# Redesigning an antibody Fv against an LprI-like protein

The target is a lysozyme inhibitor LprI-like N-terminal domain-containing protein from *Candidatus* Accumulibacter.

Target sequence: MIGINGNALAPMVALIAICWLGIQENAWAANQDCTQAVSSAEMLTCANQRYEAADAELNRIYQQLASQLPQQRRGQLKAAQKAWIVFRDQNAAFVAGAAEGGTQYPILQVSELAEMTEQRTQQLQAHIQ

Starting Fv, with heavy (H:) and light (L:) chains each numbered sequentially: VH: QVQLKESGPGLVAPSQSLSITCTVSGLSISSSYMNWVRQPPGKGLEWLGMIRTDGSTSYNSTLKSRLSISKDNSKSQIFLKMNSLQTIDDARYYCVRTGFLSSSFTYWGQGTLVTVSA VL: QAVVTQESALTTSPGETVTLTCRSSTGAVTADDFFNWVQEKPDHLFTGLIGADSNRMPGVPARFSGSLIGDKAALTITGAQTEDEAIYFCALNGYNYAVFGGGTKLTVL

Predicted complex (target, then binder):
């Protein structure tokens, strides 16, 4: 499971926005190969998988950070996160609005949710000891 | 289109075990948080437990000794096992998808009715 | 373990604003948990309305809003409709638990 990362990264950056290129799980026969997704249905499936994985990871990191903080700082963290959720949803809708009424709308929306969620995880990770 | 469908035995003898399967289509359970919730006839909702993306579980503390939740990602199925059923366990059992940071019960199954025959 | 408390029943009229409340016995909302609101209509039809205290779920009418008021969660229906007659559950969700309230029966006359 090799060779894709170096020389195909520009196309994979576009596909990575749809699906994380983590270590491949051995259930590929049942899962969509997200490096080869070309139909709208395949792209949406991959975007959904990416978003749900990003959400689960952010959840894990959020809990880890919260566990290190005293009560006042946990309150500040929660307030920031609630504001971020509102921004995330509105921004994803704005981005997807370029494709309103088409099959690309949900793909753009979920891909933006995934990207923002991955970025939020990185922001929070910076505060973990 | 996301669909969650519960399939259970309908009728269970007292003191026996309950096994319910939730079959999911339209989303990947390998990257979803999945929950079991029940509603006894004429009563409210009771959360039973959850299974996370990594297979870790959490259970309602009052029922934990009787519950086991597992999944099979390749079959897109979530399983509930509950031991030592009594008539107080009569309920409609639901599988429900959540995401923790969005903190919402986003998709509900139609539920499956379980009756413990005395 | 937390107990989540809701009004048992409320009555409103079409066009009115009604607020349902929800309180956890463990007190103020922590960083680790969020209130959720779920609607039950006849034939066991459950719909998520509000997550993360105040996030409206996709497809939920704008007349539904969630908020925190002091130590309570609130679901406000601004301009209630007859189809809003339902049972409304709140839940307190954490990373490793969820607790439902007893549900509020909303009657719209």
């Amino acid at each position: 499971m090799i060779g894709i990362n170096g020389n195909a990264l520009a196309p994979m950056v576009a596909l990575i926005a749809i699906c994380w290129l983590g270590i491949q799980e051995n259930a590929w026969a049942a899962n969509q190969d997200c490096t080869q997704a070309v139909s709208s249905a395949e792209m949406l499936t991959c975007a959904n998988q990416r978003y749900e994985a990003a959400d689960a990871e952010l959840n894990r990191i959020y809990q880890q950070l919260a566990s290190q903080l005293p009560q006042q700082r946990r309150g500040q963290l929660k307030a920031a996160q609630k504001a971020w959720i509102v921004f995330r949803d509105q921004n994803a809708a704005f981005v997807a609005g370029a494709a309103e009424g088409g099959t690309q709308y949900p793909i753009l929306q979920v891909s933006e949710l995934a990207e923002m969620t991955e970025q939020r995880t990185q922001q929070l990770q910076a505060h973990i000891q | 289109q996301v669909q969650l469908k519960e399939s259970g035995p309908g009728l269970v003898a007292p003191s026996q075990s309950l096994s319910i399967t939730c079959t999911v289509s339209g989303l990947s359970i390998s990257s979803s948080y999945m929950n079991w919730v029940r509603q006894p006839p004429g009563k409210g909702l009771e959360w039973l437990g959850m299974i996370r993306t990594d297979g870790s579980t959490s259970y309602n503390s009052t029922l934990k000794s009787r519950l086991s939740i597992s999944k099979d990602n390749s079959k897109s199925q979530i399983f509930l096992k509950m031991n030592s059923l009594q008539t107080i366990d009569d309920a409609r059992y639901y599988c429900v998808r959540t995401g923790f940071l969005s903190s919402s019960f986003t998709y509900w199954g139609q539920g499956t009715l379980v009756t413990v025959s005395a | 373990q937390a107990v989540v408390t809701q009004e048992s029943a409320l009555t409103t009229s079409p066009g009115e604003t009604v607020t349902l409340t929800c309180r956890s016995s463990t007190g103020a909302v922590t960083a680790d948990d969020f209130f959720n609101w779920v609607q039950e209509k006849p034939d066991h039809l459950f719909t998520g309305l509000i997550g993360a205290d105040s996030n409206r779920m996709p497809g939920v009418p704008a007349r539904f809003s969630g908020s925190l008021i002091g130590d309570k969660a609130a679901l406000t229906i601004t301009g209630a409709q007859t189809e809003d007659e339902a049972i409304y559950f709140c839940a307190l969700n954490g990373y490793n638990y969820a607790v439902f309230g007893g549900g509020t029966k909303l009657t719209v006359l």

Every structure here was predicted and every outcome computed from the modelled interface, so nothing was measured.

## Round 1: H:F100→V

H:F100, in CDR-H3, rested against target N59. With valine there, the design scored below the starting sequence and was dropped. No reliable binding arrangement emerged, perhaps because a short, branched side chain could not cover the surface an aromatic ring did.

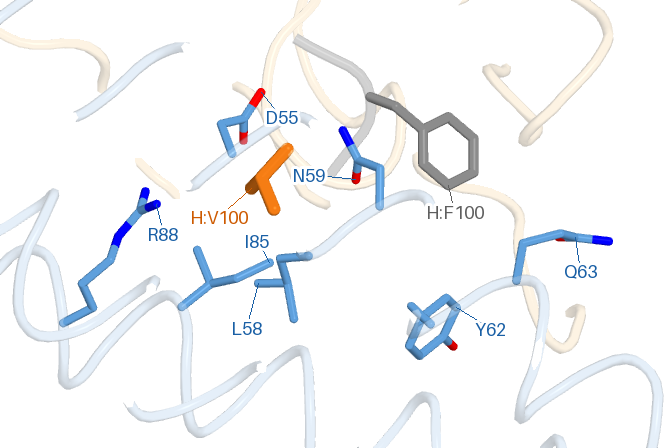
H:F100→V near target N59 and Y62, with the old side chain gray, the new one orange and target residues blue. Throughout, dashed lines are the polar contacts of just the one model drawn; the text goes by what most predictions agree on, which may be fewer bonds.

## Round 2: L:V29→I

L:V29, in CDR-L1, lay against target K78. Lengthening it to isoleucine was predicted to be neutral, so the parent sequence, the best design so far, stayed unchanged. The Fv shifted and isoleucine made no consistent target contact, suggesting that the original contact contributed little.

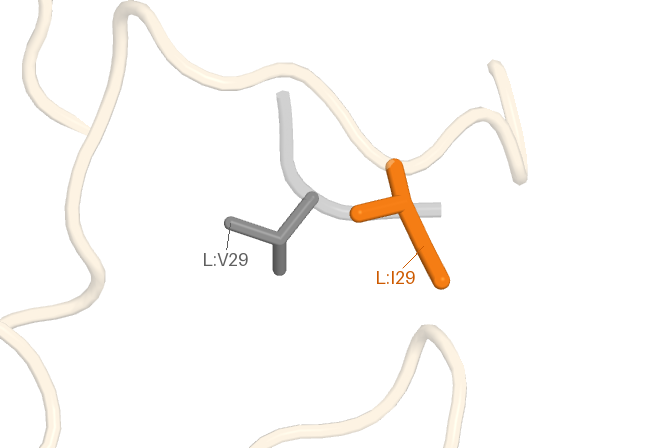
L:V29→I, with the old binder overlaid on the variant's pose and no target residue close enough to draw.

## Round 3: L:D53→V

L:D53, in CDR-L2, formed salt bridges with target K78 and K82. The valine replacement ranked worse, and its placement on the target was uncertain. Removing a negative charge probably left those lysines without a partner.

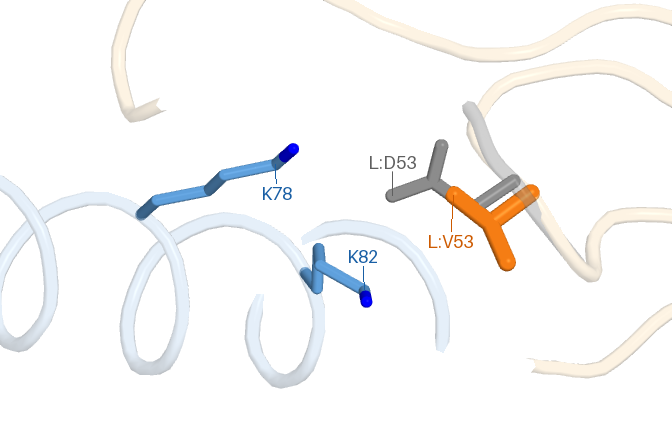
L:D53→V overlaid on the parent pose, beside target K78 and K82.

## Round 4: H:S32→R

H:S32, in CDR-H1, only grazed target E52. Arginine was predicted to be deleterious and gave no trustworthy pose. Its charge might have complemented the glutamate, but its bulk may not have fitted; the contacts did not settle this.

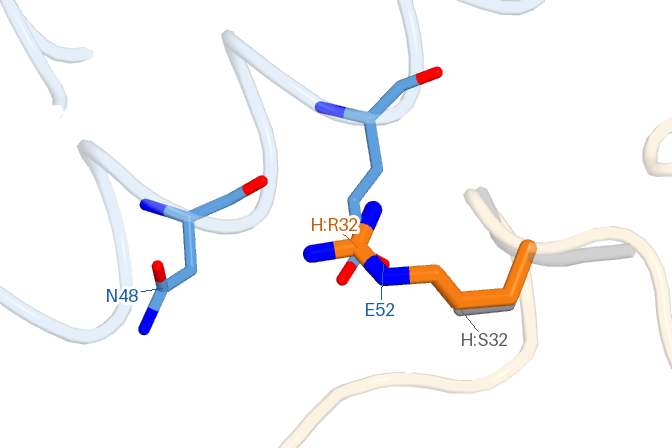
H:S32→R overlaid on the parent pose, near target N48 and E52.

## Round 5: L:A52→D

L:A52, in CDR-L2, made marginal contact with target K82. Aspartate was inferior by the score, and the complex could not be modelled reliably. A nearby lysine was apparently not enough to favor an acid, which may have crowded the loop or repelled neighboring L:D53.

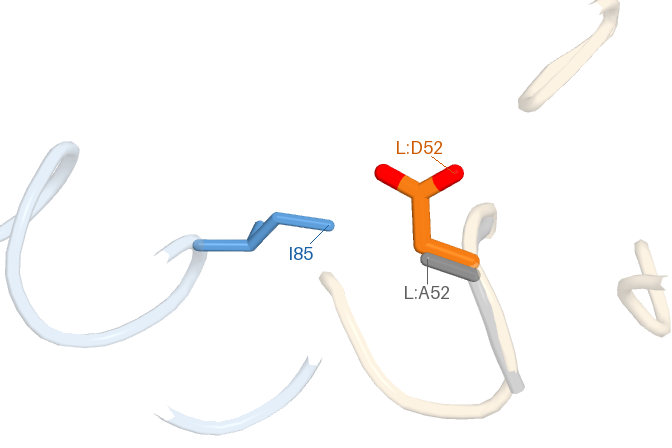
L:A52→D overlaid on the parent pose, near target I85.

## Round 6: L:D53→F

L:D53, the salt-bridge partner of target K78 and K82, also pressed against K82. Phenylalanine was predicted to destabilize the complex and left the pose unresolved. With both a small and a large hydrophobe falling short, charge seemed to matter more here than packing.

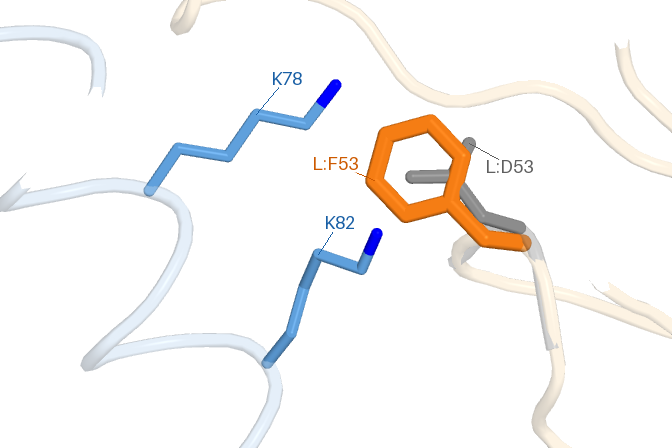
L:D53→F overlaid on the parent pose, beside target K78 and K82.

## Round 7: H:S31→V

H:S31, in CDR-H1, sat against target E52. The valine variant scored above the parent sequence and took its place.

Valine touched both E52 and A53 on the target, and the Fv moved so that L:N55 met target I85. Its methyl groups plausibly suited the alanine and the glutamate's carbon stem better than a hydroxyl had, though the repositioning may also have helped.

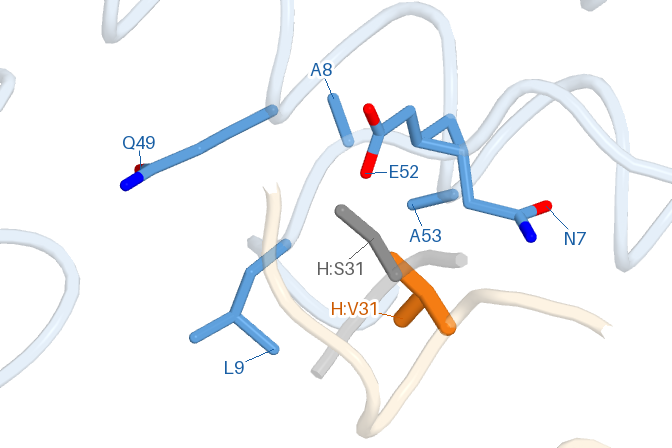
H:S31→V near target Q49, E52 and A53.

## Round 8: L:F34→G

L:F34, in CDR-L1, leaned on target K78 and K82. Glycine ranked far worse, with no dependable pose. Lysines have long hydrocarbon stems that can lie against an aromatic ring, and removing the ring probably took away that support.

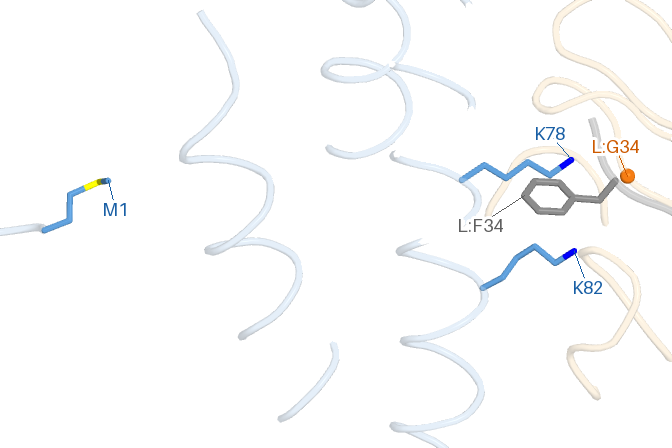
L:F34→G near target M1, K78 and K82.

## Round 9: H:Y33→L

H:Y33, in CDR-H1, covered target A56. Leucine was predicted to be strongly deleterious, and the Fv found no convincing placement. Hydrophobicity alone seemed insufficient without tyrosine's flat ring, reach or hydroxyl.

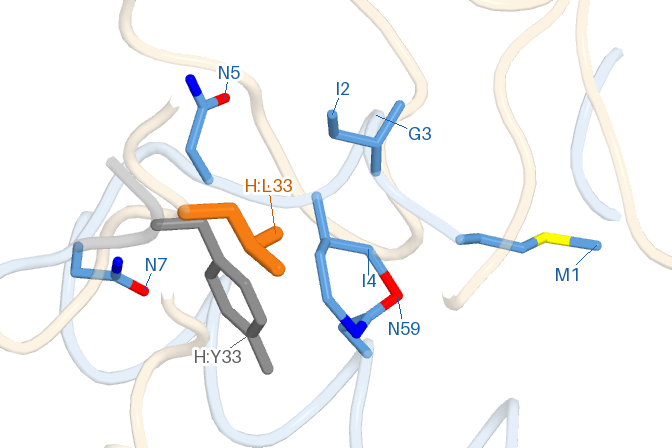
H:Y33→L overlaid on the parent pose, near target N59 and N-terminal residues including I4 and N5.

## Round 10: L:F34→D

The ring of L:F34 lay along target K78 and K82. Aspartate scored far below the parent sequence and yielded no credible pose. Taken with the glycine result, this suggested a need for broad nonpolar surface that an opposite charge could not meet.

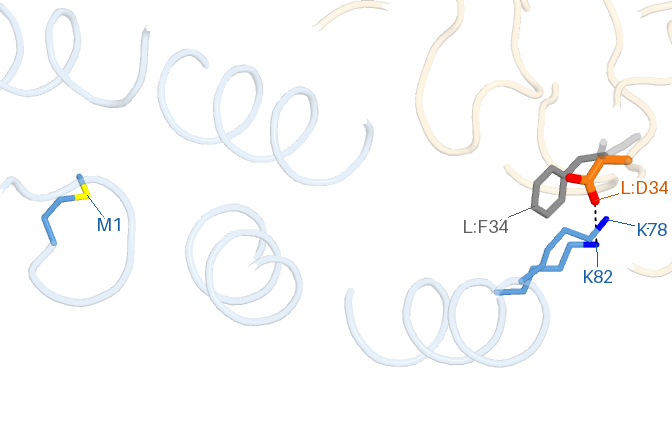
L:F34→D near target M1, K78 and K82.

## Round 11: H:R97→L

H:R97, in CDR-H3, formed a salt bridge with target E52. Leucine was predicted to destabilize the complex and was not kept.

It had no persistent target contact, and the Fv shifted. H:V31 reached target Y51 and H:D54 reached target A56, but L:D32 lost a salt bridge with target R74 and L:N55 left target I85. The positive charge had probably helped hold the Fv in register.

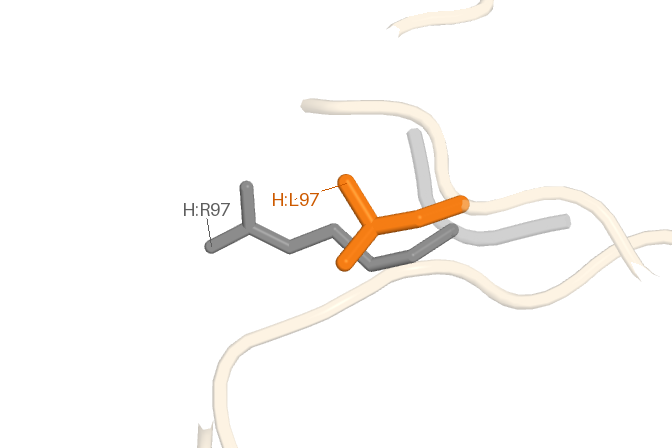
H:R97→L, with the old binder overlaid on the variant's pose and no target residue within drawing range.

## Round 12: H:L101→N

H:L101, in CDR-H3, nestled against target Y62 and Q81. Asparagine was far inferior by the score, and no reliable pose was found. Although similar in size, a polar amide was likely a poor substitute for leucine against the tyrosine ring.

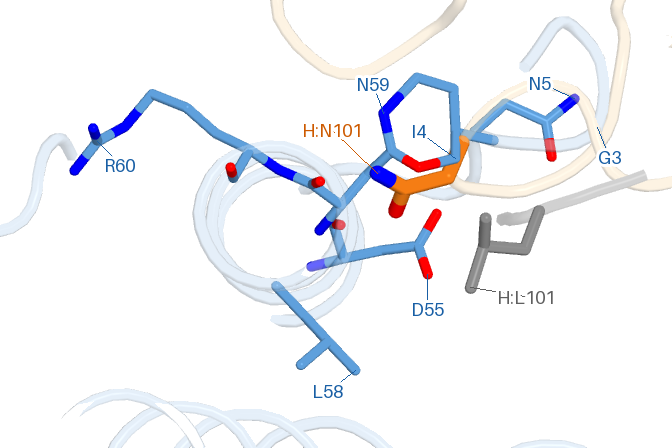
H:L101→N overlaid on the parent pose, near target D55, L58, N59 and R60.

## Round 13: H:F100→Y

In the parent sequence, H:F100 now touched target L58, N59, Y62, Q81 and I85. Tyrosine was predicted to be beneficial and was carried forward.

The pose changed, leaving the ring against only N59 and Y62. Meanwhile, H:Y33 gained a hydrogen bond to the backbone of target A56, L:D32 settled against target R74, and L:Y95 met target R60. The gain may have come from this overall reseating, since the new hydroxyl had no evident partner.

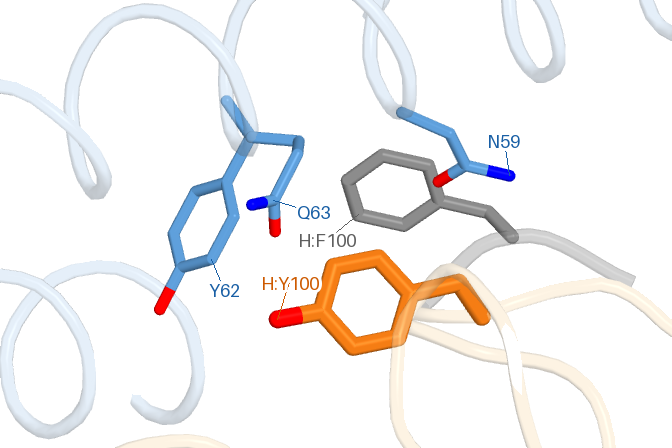
H:F100→Y beside target N59, Y62 and Q63, with the old binder overlaid on the variant's pose.

## Round 14: H:Y100→R

H:Y100 rested on target N59 and Y62. Arginine ranked far worse and could not be placed with confidence. Across the residues tried, this position appeared to prefer an aromatic ring to either a small hydrophobe or a long, charged chain.

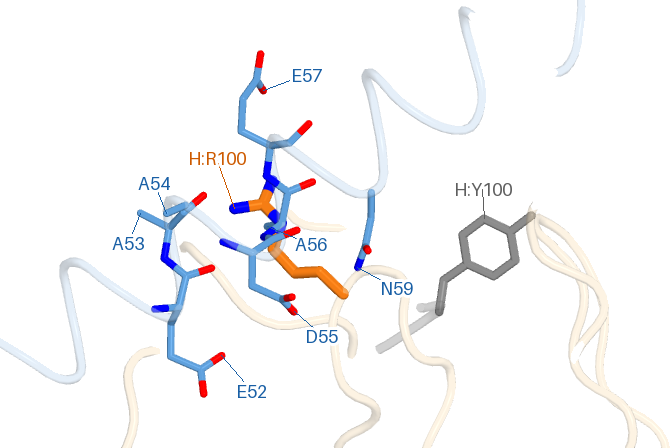
H:Y100→R overlaid on the parent pose, near target E52, D55, A56 and N59.

## Round 15: L:D32→F

L:D32, in CDR-L1, lay against target R74 and formed a salt bridge with it. Phenylalanine was superior by the score and entered the parent sequence.

The ring stayed against R74. As the pose adjusted, L:F34 reached target Y62, while L:T30 lost its backbone hydrogen bond to target K78. Aromatic rings can interact favorably with arginine's flat, charged end, which may have helped outweigh the lost salt bridge.

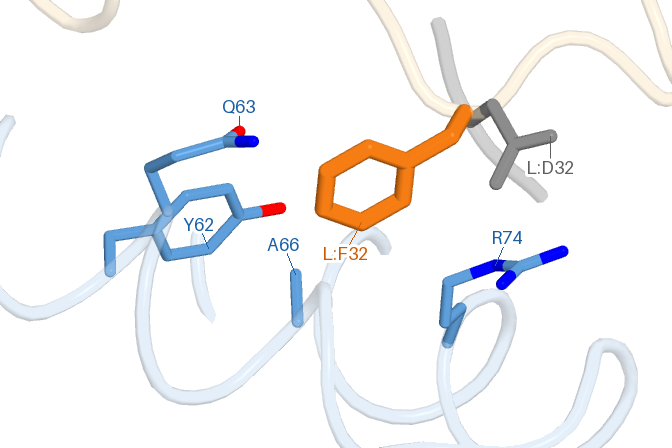
L:D32→F near target Y62, Q63, A66 and R74.

## Round 16: H:R97→K

H:R97 still paired with target E52. Lysine was predicted to stabilize the complex, and this variant became the parent sequence.

The salt bridge survived a shift in pose. Alongside the leucine result, this pointed to positive charge as the key feature, though the contacts did not explain lysine's advantage over arginine.

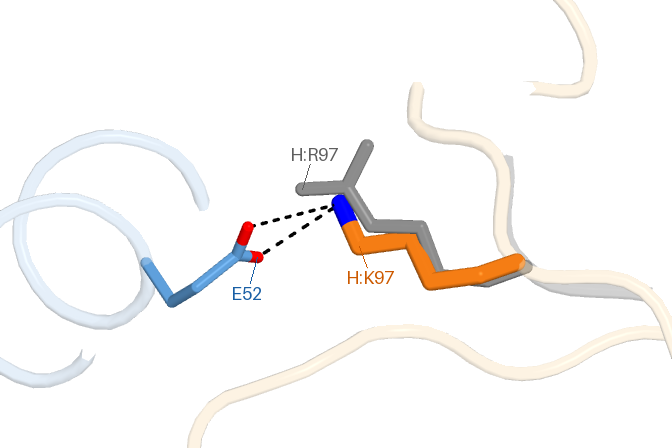
H:R97→K beside target E52.

## Round 17: H:Y33→E

H:Y33 lay against target A56 and N59 and hydrogen-bonded to the A56 backbone. Glutamate scored far below the parent sequence and was discarded.

It merely brushed N59, and the Fv moved. H:Y100 gained a backbone hydrogen bond with target D55, and L:A31 engaged target Y62 and R74. However, H:L27, H:S28 and H:Y100 came away from target E52, Q49 and Y62, respectively. Like leucine, glutamate probably could not reproduce tyrosine's combination of ring and hydrogen-bond donor.

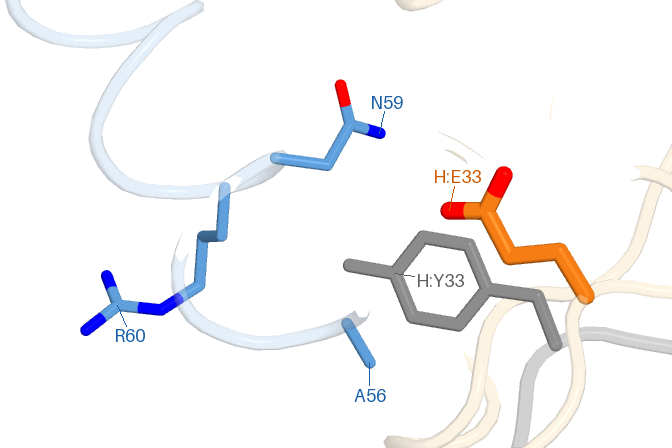
H:Y33→E near target A56, N59 and R60.

## H:S31→V/H:R97→K/H:F100→Y/L:D32→F

The best design came from round 16. It ranked far better than the start and had a confidently predicted interface.

Its sequence was: VH: QVQLKESGPGLVAPSQSLSITCTVSGLSISVSYMNWVRQPPGKGLEWLGMIRTDGSTSYNSTLKSRLSISKDNSKSQIFLKMNSLQTIDDARYYCVKTGYLSSSFTYWGQGTLVTVSA VL: QAVVTQESALTTSPGETVTLTCRSSTGAVTAFDFFNWVQEKPDHLFTGLIGADSNRMPGVPARFSGSLIGDKAALTITGAQTEDEAIYFCALNGYNYAVFGGGTKLTVL

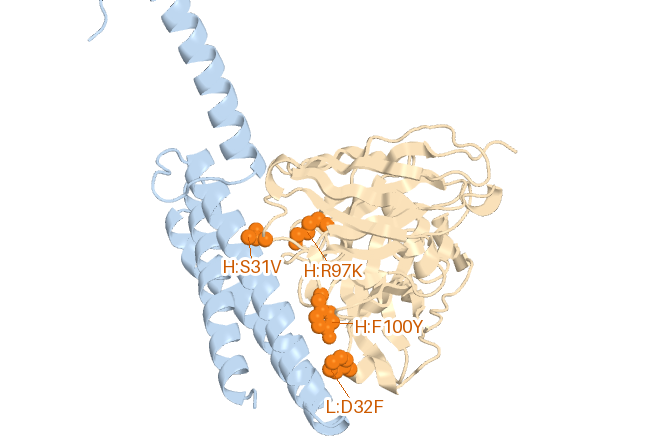
The final complex, with the target pale blue, the binder pale orange and side chains differing from the start as orange spheres.

Against this helical site, the predictions favored aromatic and nonpolar side chains at the key packing positions. These were H:Y33 on target A56 and N59, H:Y100 and H:L101 around target N59 and Y62, and L:F34 against target Y62, K78 and K82. They also preferred valine at H:31, beside target E52 and A53, and phenylalanine at L:32, against target R74.

Charge was favored in specific places: a positive residue at H:97, preferably lysine, for target E52, and aspartate at L:53 for target K78 and K82. H:S102 also hydrogen-bonded to target D55 and R88, but its contribution went untested.

The predictions argued against removing those charges, giving up the rings at H:33, H:100 or L:34, or making H:101 polar. They also discouraged adding a charge simply because an opposite one lay nearby, as at H:32, L:34 and L:52.